# Design review: a minibinder against an Acinetobacter DUF7668 protein

The target is a DUF7668 domain-containing protein from Acinetobacter, possibly a single domain of it, and the binder is a helical minibinder of 91 residues. All structures and effects on binding described here are computed predictions, not laboratory measurements.

Target sequence: MTNENIFLREFPIYKESMIKILTLMISDDYEELVKNKLAYPSTANEYRVAVNEFAHLSGFVKMTQIPDDVLEDTEVFSLKGDRVNKYIIDVQLWFDDFESDLYAVFCAPINADKLLHLYDIRVM

Starting design: SLENLAKWLRRNPKSLEEFKKLLKEQSEYFSENALEQIEKFGTYAFGKALGLLSKEEIESYEKTFKENKKDFKSAMRKFVHLYEEIVKGGR

The starting design lays helix 4 across the target's strands. Binder H81 rests against target F77, I88 and V105 and hydrogen-bonds to D90, while binder R77 reaches target D90, Q92, Y103 and M124. Binder K78, E84, E85 and the terminal R91 form salt bridges with target E75, R122, K86 and D120, respectively. From helix 2, binder Y29 covers target F77, L79 and K80.

Each design is built on the best one so far, called the reference, and compared with it.

## Helix 4 and the target's strands

With E28K, H81N and E84Y, the predicted interface is plausibly more stable. In helix 4, N81 keeps the histidine's contacts with target F77, I88 and D90, gives up V105 and adds a hydrogen bond to R122. Binder Y84 packs against that arginine in place of a salt bridge, while position 28 in helix 2 stays marginal. An amide can both donate and accept hydrogen bonds, which may suit this acid and base pair, but no mutation is isolated. All three carry forward.

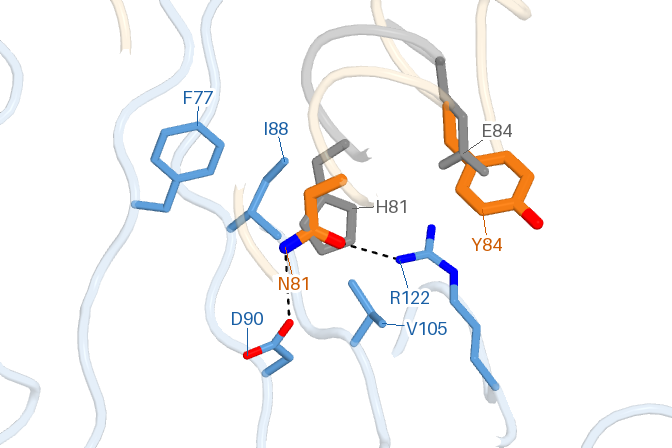
H81N and E84Y beside target F77, I88, D90, V105 and R122, with old side chains gray, new ones orange and target residues blue. These views use one predicted model apiece and draw its polar contacts as dashes; only those that persist from model to model count as bonds in the text.

The F30E, R77L and Y84W design sharply reduces predicted binding and cannot be placed reliably on the target. Leucine cannot reproduce the salt bridge to target D90 or the hydrogen bond to Q92 that R77 makes in the reference. A new charge in the loop at binder position 30, or a larger ring against target R122, could also contribute.

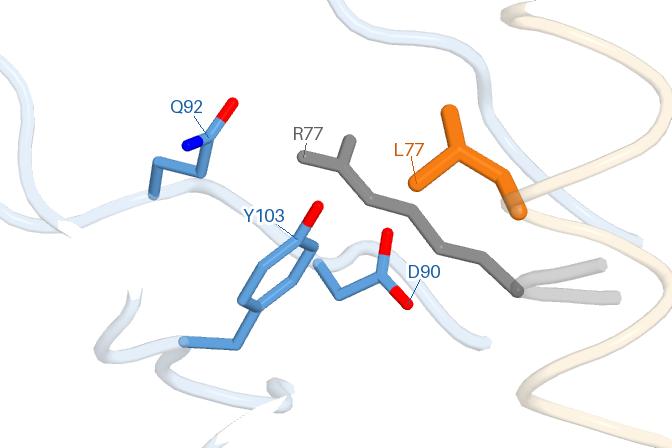
R77L, overlaid on the reference pose, with target D90, Q92 and Y103.

S74P seems inconsequential for predicted binding. The serine's hydrogen bond from helix 4 to target E75 disappears, and binder L82 gains packing against target F77. That bond appears dispensable, though the reference keeps its serine.

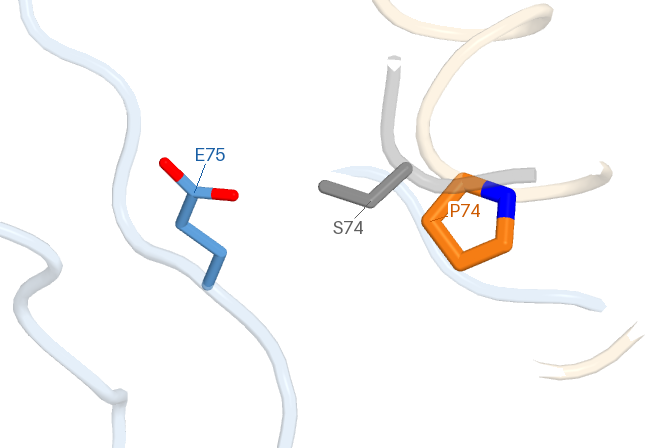
S74P beside target E75.

Against the reference, L82G ranks far lower for predicted binding. The leucine only grazes target F77 and L79, and glycine makes no lasting contact, so the contacts explain little. Glycine favors helices poorly and leaves a gap, which may destabilize helix 4.

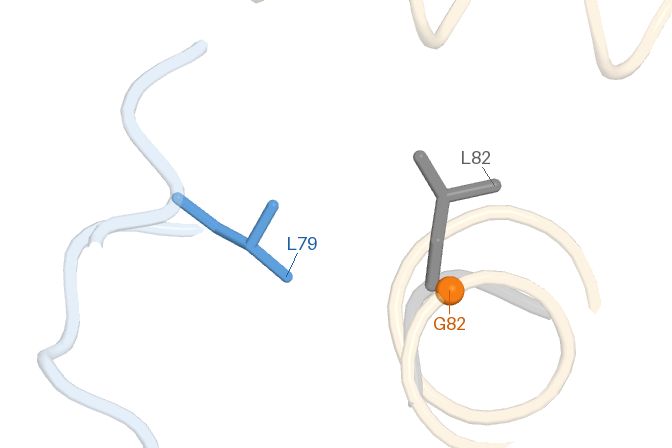
L82G beside target L79.

## The flanking contacts and salt bridges

Under Y29L, N81I and R91M, modelled binding is much worse, with no dependable placement of the binder. In the reference, binder Y29 hydrogen-bonds to the backbone of target K80, binder N81 links target D90 and R122, and binder R91 engages target S42 and D120. Each replacement is nonpolar, so lost polar pairing is a likely cause, though the blame cannot be divided.

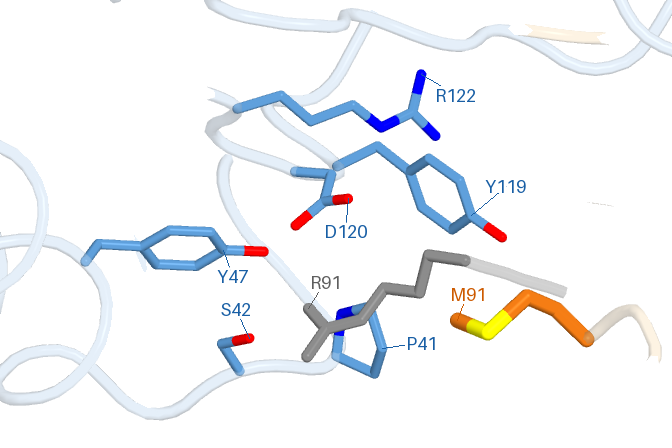
R91M, overlaid on the reference pose, with target P41, S42, Y47, Y119, D120 and R122.

When F30H, K78E and E85R enter the reference, predicted binding declines steeply and no convincing complex forms. Binder K78 and E85 normally pair with target E75 and K86. Reversing both would put like charges together, a plausible explanation, although the loop's F30 is replaced too.

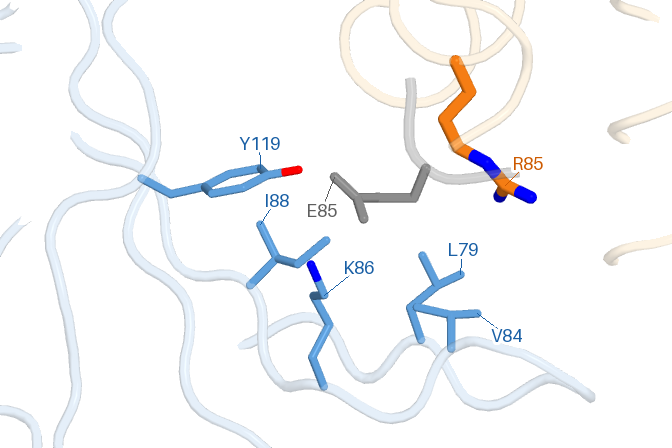
E85R, overlaid on the reference pose, with target L79, V84, K86, I88 and Y119.

## Around target Y103, and a binder loop

After R77H, the modelled interface is plausibly more stable. The arginine's salt bridge to target D90 and hydrogen bond to Q92 give way to a hydrogen bond with D90 and packing against M124 as well as Y103. One helical turn away, binder K73 now packs against and hydrogen-bonds to target Y103. The compact ring may fit better while leaving room for that lysine. R77H carries forward.

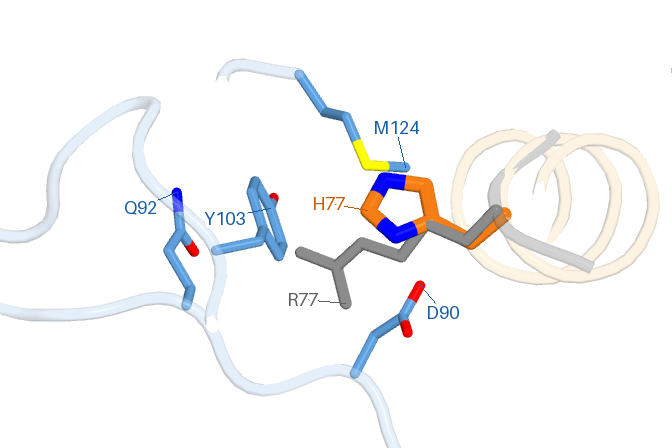
R77H among target D90, Q92, Y103 and M124.

Combining S1M, K28E and H77R greatly reduces expected binding. Binder M1 packs against target M124 but lacks the serine's backbone hydrogen bond to it, and binder E28 has no persistent contact. R77 recovers its salt bridge with target D90, yet binder K73 loses target Y103 and binder N4 loses its bond to target D101. This fits a preference for histidine at 77, without showing how much that reversal costs here.

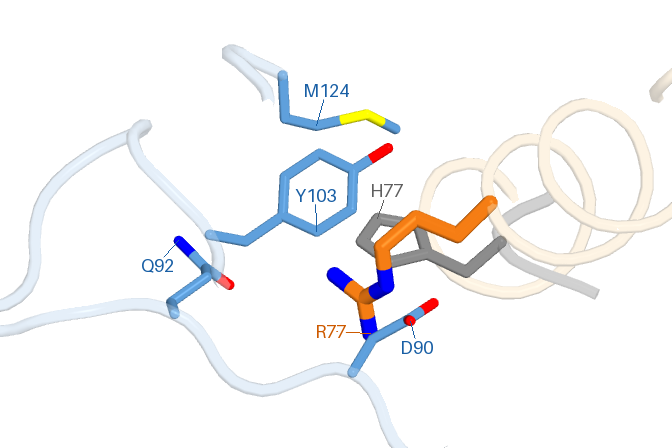
H77R among target D90, Q92, Y103 and M124.

L52K appears strongly unfavorable to predicted binding. Neither residue at this loop position holds a contact with the target. Elsewhere, binder Y29 and K73 lose their hydrogen bonds to target K80 and Y103, while binder H77 and L82 gain contacts. The effect is presumably indirect, perhaps because a charge disturbs the binder's own hydrophobic packing.

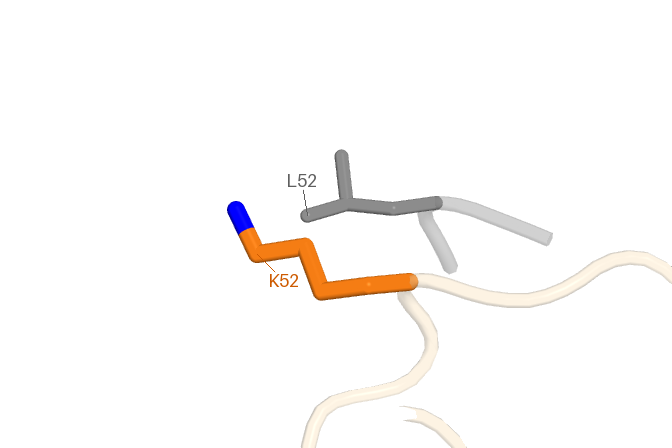
L52K, with the earlier binder overlaid on the new pose and no target residue close enough to draw.

The S31E, K73L and H77N design ranks far below the reference for computed binding, and its position on the target is uncertain. Leucine cannot make the hydrogen bonds from K73 to target Q92 and Y103, and asparagine lacks the ring that H77 sets against target Y103 and M124. Either loss could matter, as could the added charge at binder loop position 31, previously without a steady contact.

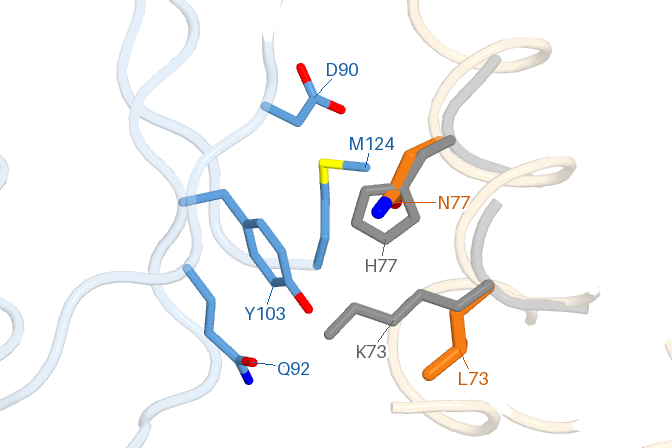
H77N and K73L, overlaid on the reference pose, with target D90, Q92, Y103 and M124.

## Helix 2 and the periphery

Under Y29W, S74H and K78I, predicted binding is far worse, and no reliable arrangement emerges. Tryptophan may be too bulky for the tyrosine's place against target L79 and K80, and isoleucine cannot supply the hydrogen bond that K78 now makes to target N5. Binder position 74 has tolerated proline, but that does not clear histidine.

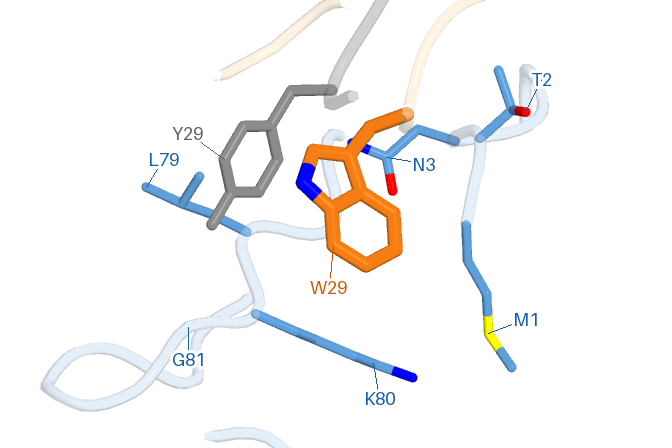
Y29W, overlaid on the reference pose, with target M1, T2, N3, L79, K80 and G81.

When P13F is introduced, predicted binding improves. Neither proline nor phenylalanine in this binder loop makes a sustained contact with the target, so the contacts do not explain the gain. A change in the loop's shape or internal packing is possible. P13F joins the reference.

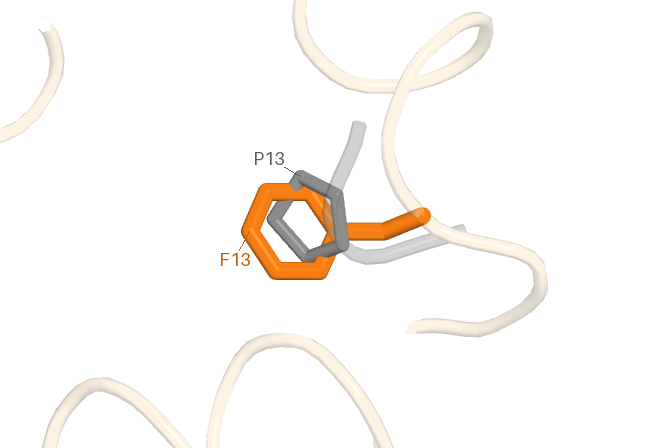
P13F, with no target residue close enough to draw.

With F30R, the computed interface is plausibly much less stable. The loop phenylalanine only brushes target T2, and arginine finds no regular partner. However, the binder shifts, its Y29 leaves target L79, and its K73 loses the hydrogen bond to target Y103. F30 may help hold the binding surface in shape, consistent with the poor results of both earlier designs that replace it.

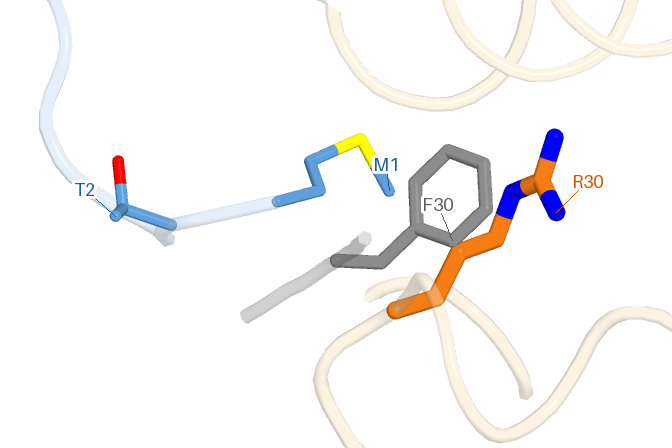
F30R beside target M1 and T2.

Together, S1Y, Y29S and S31N markedly reduce modelled binding. Binder Y1 exchanges a backbone hydrogen bond with target M124 for packing. The small S29 no longer reaches target L79 and merely skims T2, while binder N31 has no lasting contact. New packing of binder E85 against target I88 does not compensate. Losing the ring at 29 is a reasonable suspect, but is not tested alone.

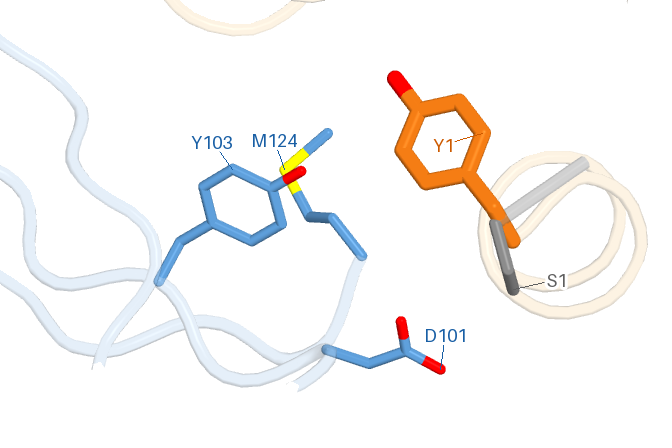
S1Y beside target D101, Y103 and M124.

Q37M seems to make little difference to predicted binding. This helix 3 position has no settled contact with the target as either glutamine or methionine, which fits the result. The mutation is not kept.

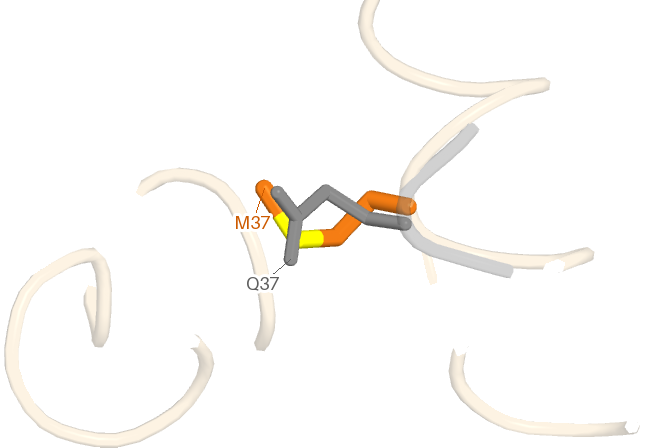
Q37M, with no target residue near enough to show.

S31T ranks about level with the reference for predicted binding. Threonine packs against target N3, where serine only grazes T2. A small added contact with this terminal loop of the target apparently counts for little, and the serine stays.

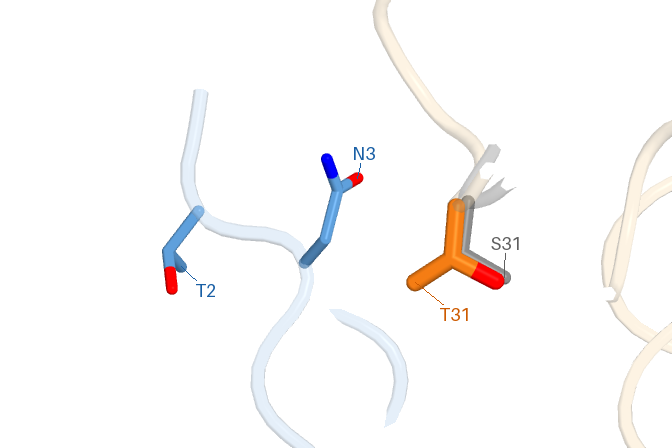
S31T beside target T2 and N3.

## The target's C-terminal strand and its neighbors

Under N4R, K70I and H77M, expected binding is much worse, with no trustworthy bound arrangement. In the reference, N4 in helix 1 hydrogen-bonds to target D101 and packs against M124, while K70 in helix 4 scarcely reaches target F7. Methionine at 77 cannot replace the histidine's hydrogen bond to target D90, and arginine at 4 may be too long for its site. Their separate effects are unknown.

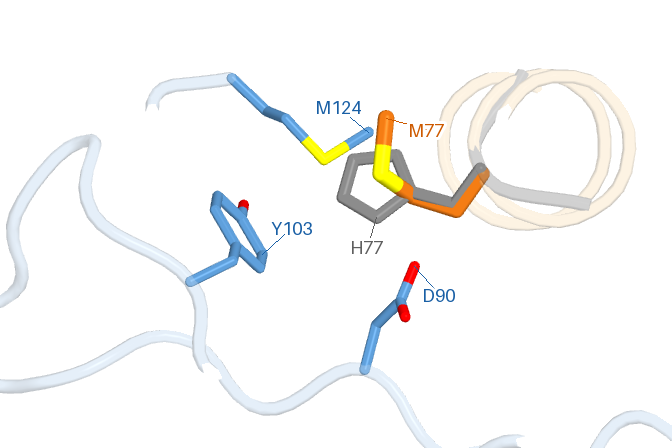
H77M, overlaid on the reference pose, with target D90, Y103 and M124.

When Y84D is introduced, predicted binding falls steeply. Aspartate hydrogen-bonds to target Y119, but the tyrosine's packing against target R122 is gone, and binder E85 loses its own contacts with Y119. Although an acid looks a natural partner for arginine, no salt bridge forms. A broad aromatic face seems to serve better here.

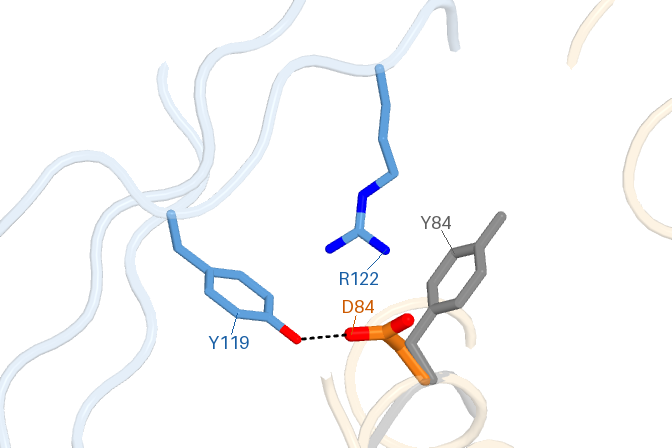
Y84D beside target Y119 and R122.

## What this target wants from a binder

The best design carries P13F, E28K, R77H, H81N and E84Y. It ranks far above the start for predicted binding, and its interface is modelled with confidence.

Final design: SLENLAKWLRRNFKSLEEFKKLLKEQSKYFSENALEQIEKFGTYAFGKALGLLSKEEIESYEKTFKENKKDFKSAMHKFVNLYYEIVKGGR

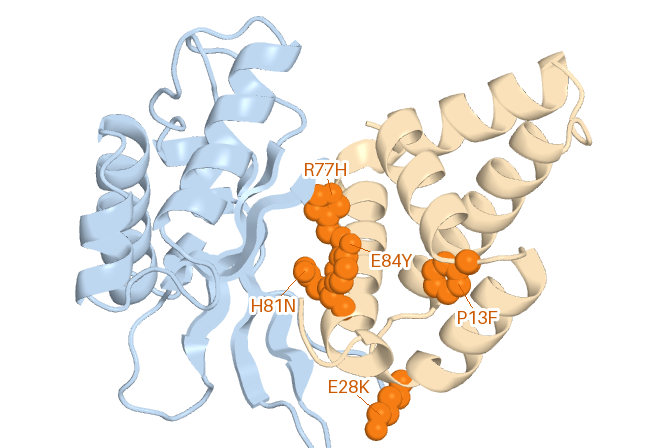
The final complex, with the target pale blue, the binder pale orange and side chains that differ from the start as orange spheres.

The predictions favor a helix across the target's strands, with compact polar side chains around target D90. Histidine at binder position 77 combines a hydrogen bond to that acid with packing against target Y103 and M124. Asparagine at 81 links target D90 and R122, and tyrosine at 84 lies against R122. Single mutations support H77 over arginine and Y84 over aspartate, whereas N81 is only tested alongside other changes.

Around this center, the favored designs keep binder K78 opposite target E75, binder E85 opposite target K86, binder R91 near target D120, and binder K73 at target Q92 and Y103. Binder Y29 covers target L79, and binder S1 and N4 hold target M124. The evidence for these positions comes from contacts and combined mutations, so their individual weights are uncertain.

The predictions also favor large hydrophobic residues at binder positions 13, 30, 52 and 82, despite little or no direct contact. They argue against charges at 30 or 52, glycine at 82 and aspartate at 84, and more tentatively against reversing the flanking charges or making the polar center nonpolar. A position that hardly touches the target can still matter greatly to predicted binding.